A binder for this site on the single-stranded DNA-binding protein of Pseudomonadota faces a problem of mixed chemistry. Acidic and basic side chains lie among small nonpolar patches, spread over strands, loops and a helix. Burying such a surface strips water from charged groups, a cost that suitable partners must repay.

Target sequence: MSNDFRGEGNLGAQPTLKKVLVDGEPHSVAELRIFFDRFKSDGQGGYVPNGGFWLTGSIWDQRAEACVEHLQRGARVHAIGELVQETWIDRETGDERSEFKLNLDAVYPSLVKIEAVRFKPKREAPPAAGA

Starting nanobody (VHH) sequence: QVQLVESGGGLVQAGGSLRLSCAASGYTSSIRNVGWFRQAPGKEREGVAAMFFKSGTTLYADSVKGRFTISRDKGKNTVYLQMDSLKPEDTATYYCAARLEGSLKRGALHWGQGTQVTVSS

In silico complex, binder last:
Amino acid sequence: MSNDFRGEGNLGAQPTLKKVLVDGEPHSVAELRIFFDRFKSDGQGGYVPNGGFWLTGSIWDQRAEACVEHLQRGARVHAIGELVQETWIDRETGDERSEFKLNLDAVYPSLVKIEAVRFKPKREAPPAAGA
Amino acid sequence: QVQLVESGGGLVQAGGSLRLSCAASGYTSSIRNVGWFRQAPGKEREGVAAMFFKSGTTLYADSVKGRFTISRDKGKNTVYLQMDSLKPEDTATYYCAARLEGSLKRGALHWGQGTQVTVSS
Repeated sequence: MSNDFRGEGNLGAQPTLKKVLVDGEPHSVAELRIFFDRFKSDGQGGYVPNGGFWLTGSIWDQRAEACVEHLQRGARVHAIGELVQETWIDRETGDERSEFKLNLDAVYPSLVKIEAVRFKPKREAPPAAGA
Repeated sequence: QVQLVESGGGLVQAGGSLRLSCAASGYTSSIRNVGWFRQAPGKEREGVAAMFFKSGTTLYADSVKGRFTISRDKGKNTVYLQMDSLKPEDTATYYCAARLEGSLKRGALHWGQGTQVTVSS
């Protein structure tokens, strides 16, 4: 069972990429800081801001590398994943601290904000055995 | 398909050096990273060094930092593990393994068959 999250927001910074060992295996992970805005009706057919919140999310491996390569600060994205709570001990005060974060499954840029899209060519067939 | 073949193992005295090779063949353009792993009898397999092909970033387990160096010969599709200042506890079967492009989820590593390293005291 998971706490599913879906939201739309803007990146507050360039995604950052780290390379780490997890149980001895090499992995890439990217951190994305996303502001999830809200709007409400102004009663006149328009909308005004209605708060919002920041969340930091992590996304792994090829998805992480794609985020760092193709997204930038300010990009409008749809984020899908799991909402989780991280807990740690504050080094200076000794207090238990916690923060909500996202374990991201997918991040999609908003098409209305994109000037151009180029897709990778289809993967070539593997070489024949014995090559 | 990618095939990995390790070589360079053997018997060495403590304090000595060995260089392991991991030769990759087949669909090698799909390799995203290569890692070196080791397993001693009765112990769990552990990762010791890794290299990401696009960035060149290298990572090491704490137990081998400063003694082991991973490197790559791009022209030969070969990844090396230079092992210096070897200790008896480095005795193990050493494997290279590759993670390939094409899966967005964590996929299985592709393993070589291994090469034995024995460090005598």

Residues are numbered sequentially along each chain, not by an antibody scheme. All structures and effects on binding here are computed, not measured. Each round edits the template, the best design so far, and is compared with it.

## Round 1: Leu100 and Lys105

In the binder's CDR3, Leu100 to Gln and Lys105 to Gly are made together, and predicted affinity rises. Leu100 only grazes target Gln62, and neither Gln100 nor Lys105 has a steady contact. Gly105 gains a backbone hydrogen bond to Gln62, perhaps through added flexibility. Elsewhere, binder Arg106 gains bonds to target Glu25 and His27, while Lys54, Gly102 and Leu104 lose polar contacts. Both edits enter the template.

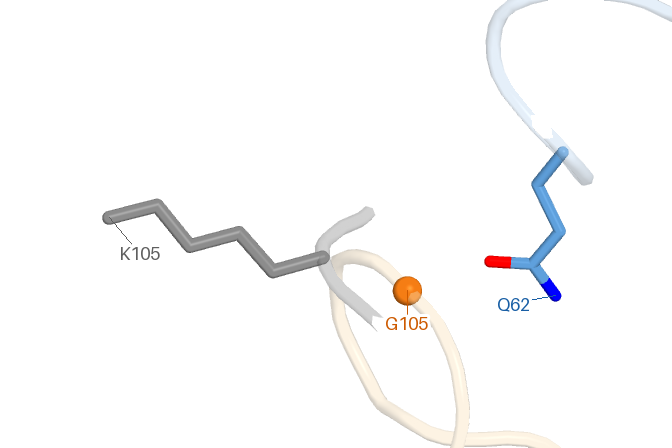
Lys105 to Gly near target Gln62, with old side chains gray, new ones orange and target residues blue. Here and below, any dashes link polar atoms that lie close in one sampled model; the description keeps to bonds found in a majority of the models.

## Round 2: Thr57 and Arg106

Thr57 to Ser in CDR2 and Arg106 to Lys in CDR3 have a strongly negative predicted effect. In the template, Thr57 hydrogen-bonds to target Lys19 and rests against it, while Arg106 engages target Glu25, His27 and Asp61. The variant cannot be placed reliably. Lysine keeps the charge but may miss arginine's flat, multi-pronged tip.

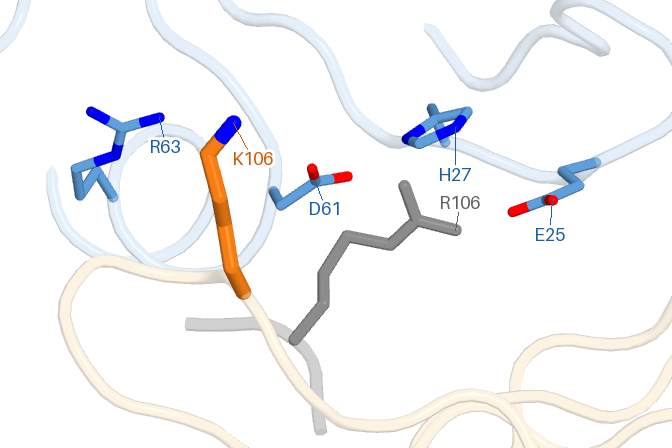
Arg106 to Lys, with target Glu25, His27, Asp61 and Arg63.

## Round 3: Arg99 and Arg106

With Arg99 to Tyr and Arg106 to Tyr, both in CDR3, predicted affinity falls. Both arginines form salt bridges with target Glu25, which neutral tyrosines cannot replace. That loss is a plausible cause, though the variant's position is uncertain.

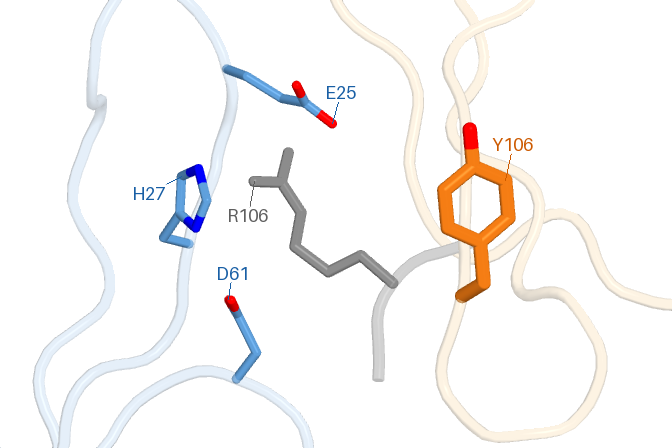
Arg106 to Tyr, overlaid on the template's pose, with target Glu25, His27 and Asp61.

## Round 4: Arg32 and Leu59

Arg32 to Tyr in CDR1 and Leu59 to Glu in CDR2 send predicted affinity sharply down. Arg32 pairs with Glu65 on the target's helix, and Leu59 covers target Lys19, Val20, Leu21 and Pro26. No dependable binding mode emerges. Either removing the ion pair or putting charge on a largely nonpolar patch could be responsible.

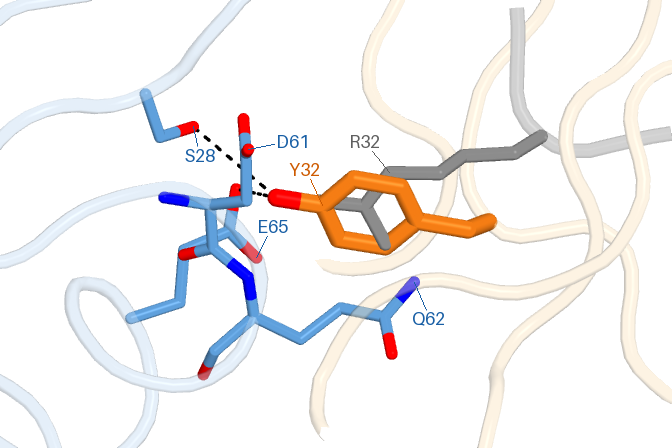
Arg32 to Tyr, with target Ser28, Asp61, Gln62 and Glu65.

## Round 5: Asn33 and Phe52

For Asn33 to Asp in CDR1 and Phe52 to Trp in CDR2, the predicted effect is very negative. Both original residues lie against target Pro26, and Phe52 also meets Lys19 and His27. The new arrangement is unresolved, but tryptophan may be too bulky, and aspartate may be repelled by target Glu25.

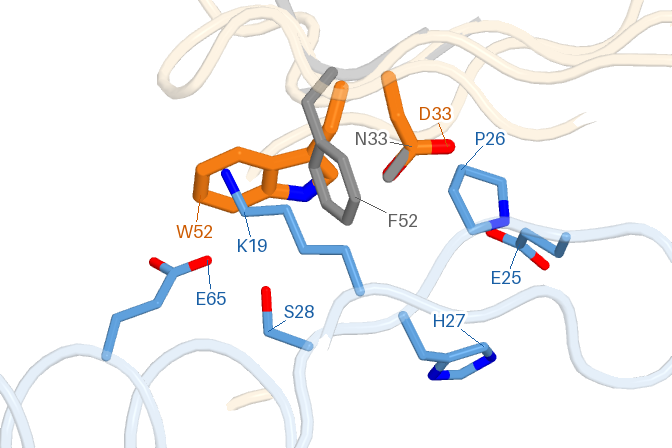
Phe52 to Trp and Asn33 to Asp, overlaid on the template's pose, with target Lys19, Glu25 to Ser28, and Glu65.

## Round 6: Asn33 and Glu101

Combining Asn33 to Thr with Glu101 to Leu in CDR3 makes predicted affinity fall steeply. Besides altering the contact with target Pro26, this removes a carboxylate that hydrogen-bonds to target Gln62 and pairs with Arg123. Leucine can do neither, which may explain why no convincing complex forms.

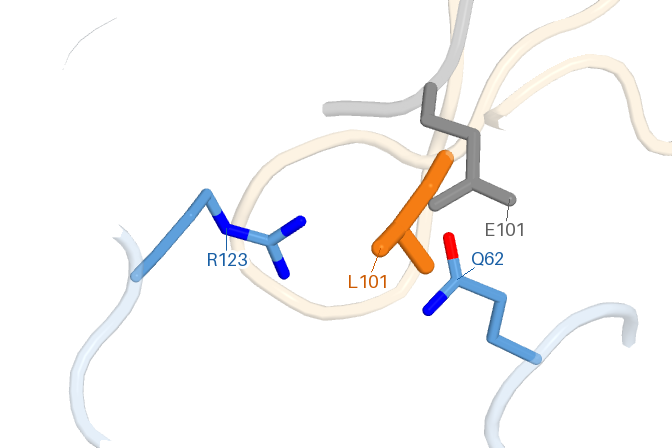
Glu101 to Leu, with target Gln62 and Arg123.

## Round 7: Asn33 and Thr57

Asn33 to Thr returns, now with Thr57 to Asp, and the predicted effect is positive. Thr33 keeps the contact with target Pro26. Asp57 still lies against target Lys19 but exchanges a hydrogen bond for a salt bridge, the likelier source of the gain. Both edits are carried forward, and threonine's acceptance here casts more suspicion on Leu101 in round 6.

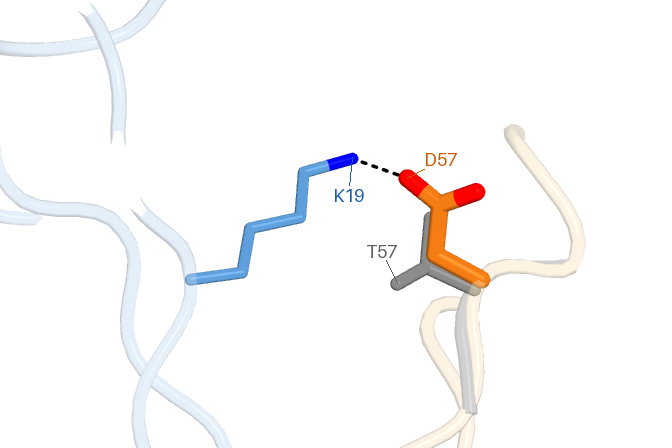
Thr57 to Asp, with target Lys19.

## Round 8: Tyr27 and Arg106

Predicted affinity falls after Tyr27 to Phe in CDR1 and Arg106 to Phe. Phe27 gives up tyrosine's contact with target Pro126. Phe106 still touches target His27 and Asp61 but loses the Glu25 salt bridge and the His27 hydrogen bond, suggesting that filling the space is not enough. Binder Ser55 also loses its hydrogen bond to target Lys19.

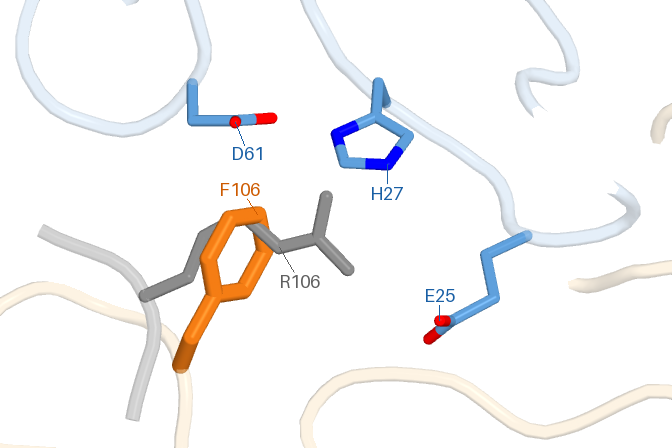
Arg106 to Phe, with target Glu25, His27 and Asp61.

## Round 9: Thr33 and Phe52

Thr33 to Asp and Phe52 to Trp bring a large fall in predicted affinity. As in round 5, two binder residues against target Pro26 change and the model finds no trustworthy placement. Having Asp57 does not rescue the pair, and their separate effects remain unknown.

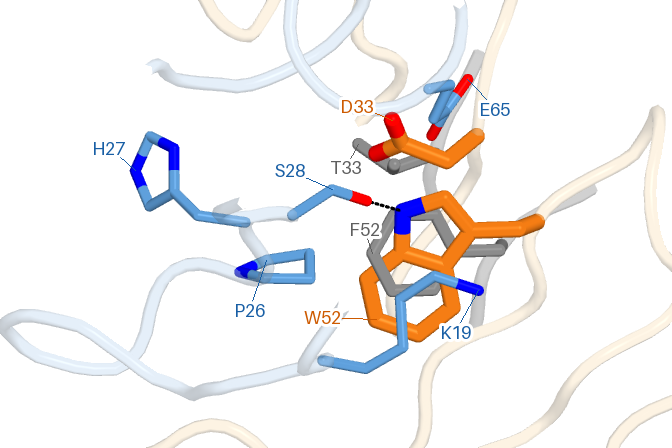
Phe52 to Trp and Thr33 to Asp, with target Lys19, Pro26, His27, Ser28 and Glu65.

## Round 10: Phe52 and Leu109

The predicted effect of Phe52 to Tyr, with Leu109 to Asp in CDR3, is strongly negative. Leu109 sits against target Glu25, so aspartate there could bring like charges together. Tyrosine adds a hydroxyl to the ring lying over target Pro26. With no credible pose, both explanations are tentative.

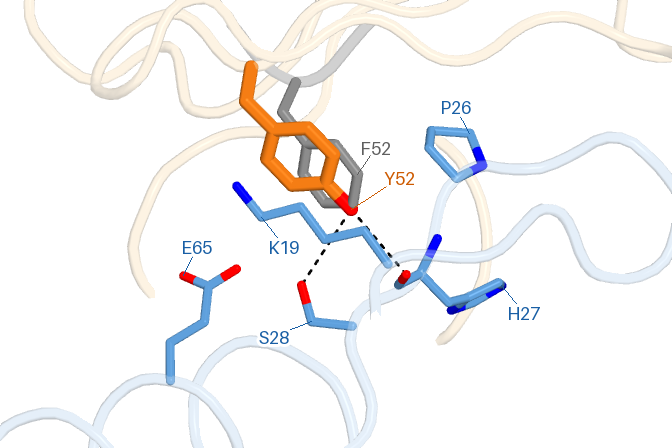
Phe52 to Tyr, with target Lys19, Pro26, His27, Ser28 and Glu65.

## Round 11: Arg99 and Glu101

Arg99 to Lys and Glu101 to Leu lower predicted affinity. Lys99 preserves the salt bridge to target Glu25, whereas Leu101 trades the bridge to target Arg123 for simple contact with Gln62. That trade probably costs more than binder Tyr27 recovers by newly touching target Pro127.

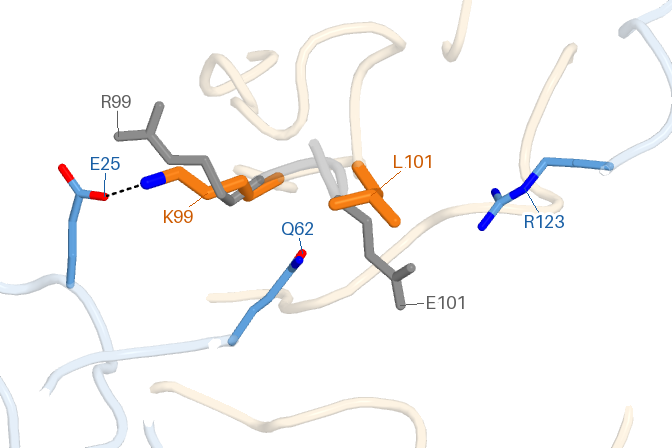
Glu101 to Leu and Arg99 to Lys, with target Glu25, Gln62 and Arg123.

## Round 12: Ala50 and Met51

When Ala50 to Val joins Met51 to Leu in CDR2, predicted affinity falls heavily. Ala50 lies against target Pro26, which Met51 only brushes. The variant has no well-defined position on the target. Branched valine may need more room than the proline leaves, although Leu51 could also disturb the binder.

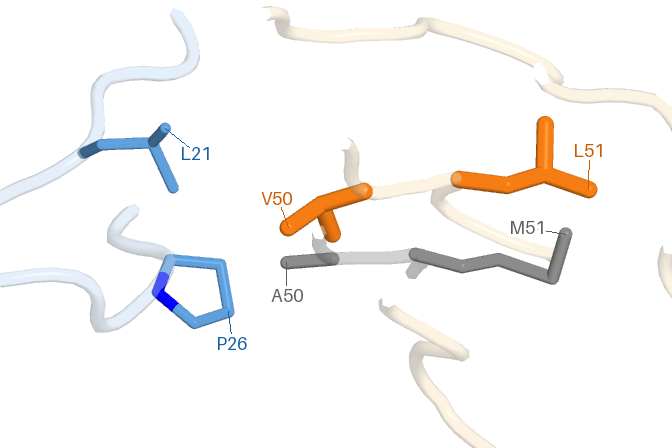
Ala50 to Val and Met51 to Leu, with target Leu21 and Pro26.

## Round 13: Arg99 and Glu101

Arg99 to Lys, this time with Glu101 to Arg, has a markedly negative predicted effect. Lys99 again holds target Glu25, but Arg101 puts positive charge beside target Arg123. Only position 101 differs from round 11, so the deeper fall suggests that repulsion costs more than merely losing the salt bridge.

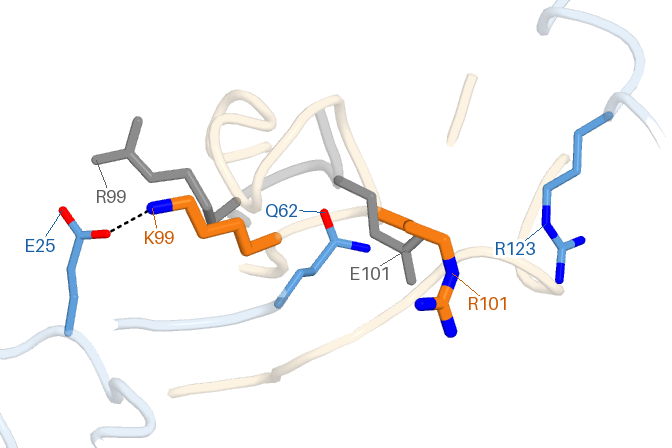
Glu101 to Arg and Arg99 to Lys, with target Glu25, Gln62 and Arg123.

## Round 14: Tyr27 and Arg32

Two CDR1 edits, Tyr27 to Gln and Arg32 to Pro, cut predicted affinity severely. They remove the ring against target Pro126 and the charge paired with target Glu65, and the modelled complex becomes unreliable. Proline may also distort the loop.

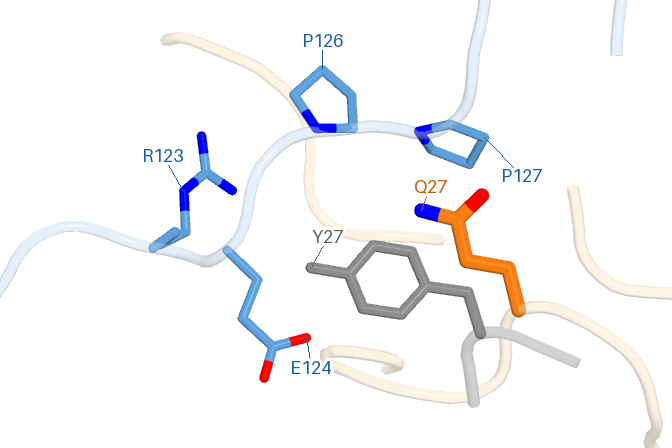
Tyr27 to Gln, with target Arg123, Glu124, Pro126 and Pro127.

## Round 15: Ala50 and Ser55

With Ala50 to Gly and Ser55 to Asp, both in CDR2, predicted affinity rises. Gly50 has only faint contact with target Pro26, while Asp55 turns a hydrogen bond with target Lys19 into a salt bridge. Binder Arg32 and Gly102 regain contacts with target Gln62, and framework Phe37 with Glu25. Extra room, better charge pairing or both may help. Both edits join the template.

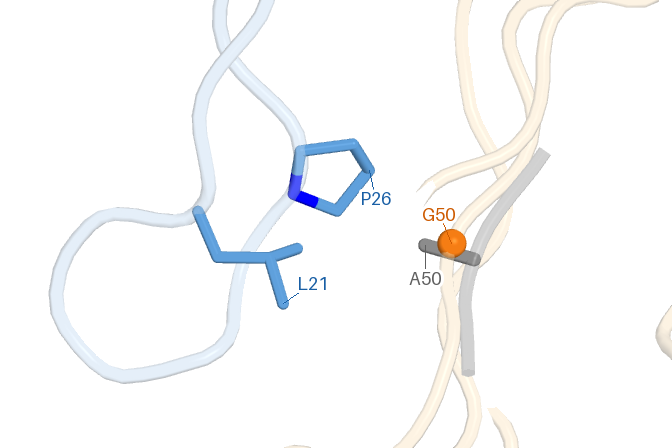
Ala50 to Gly, with target Leu21 and Pro26.

## Round 16: Phe52 and Leu104

Phe52 to Gln, paired with Leu104 to Trp in CDR3, gives a large negative predicted effect. Glutamine removes the ring spanning target Lys19, Pro26 and His27. Leu104 hydrogen-bonds through its backbone to target Arg63, a contact that bulky tryptophan might displace, though the new geometry is uncertain.

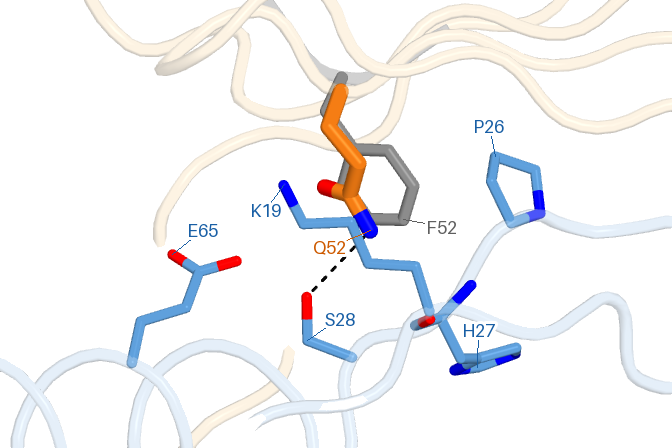
Phe52 to Gln, with target Lys19, Pro26, His27, Ser28 and Glu65.

## Round 17: Phe52 and Asp55

Predicted affinity plunges with Phe52 to Gln and Asp55 to Glu. The variant cannot be positioned with confidence. Glutamate keeps the charge that pairs with target Lys19, albeit on a longer arm, so the missing ring is the stronger suspect.

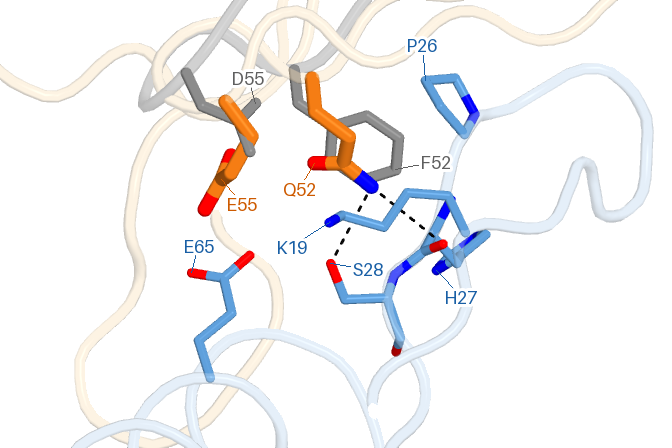
Phe52 to Gln and Asp55 to Glu, with target Lys19, Pro26, His27, Ser28 and Glu65.

## What the target asks of a binder

The best design is the round 15 template, carrying Thr33, Gly50, Asp55, Asp57, Gln100 and Gly105. Its predicted affinity is far above that of the start, and its modelled interface is moderately confident.

Final sequence: QVQLVESGGGLVQAGGSLRLSCAASGYTSSIRTVGWFRQAPGKEREGVAGMFFKDGDTLYADSVKGRFTISRDKGKNTVYLQMDSLKPEDTATYYCAARQEGSLGRGALHWGQGTQVTVSS

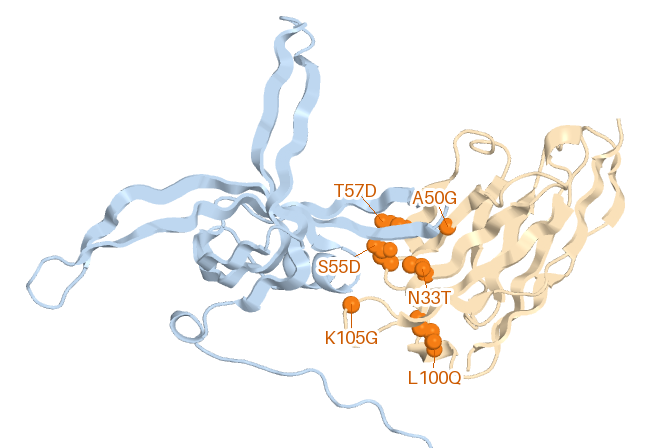
The final complex, with the target pale blue, the binder pale orange and side chains that differ from the start as orange spheres.

The predictions favor a snug, uncharged center around target Pro26: binder Phe52 and Leu59, threonine at 33 and a very small residue at 50. Around it they favor matched charges. Binder Asp55 and Asp57 face target Lys19, and Glu101 faces Arg123. Binder Arg32, Lys54, Arg99 and Arg106 pair with target Glu65, Glu69, Glu25 and Asp61, respectively. The CDR3 backbone adds hydrogen bonds to target Gln62 and Arg63.

Because edits come in pairs, most single-position preferences are inferences. The predictions argue against replacing Phe52, Arg32 or Arg106, against neutralizing or reversing Glu101, and against adding bulk or negative charge next to target Glu25 and Pro26.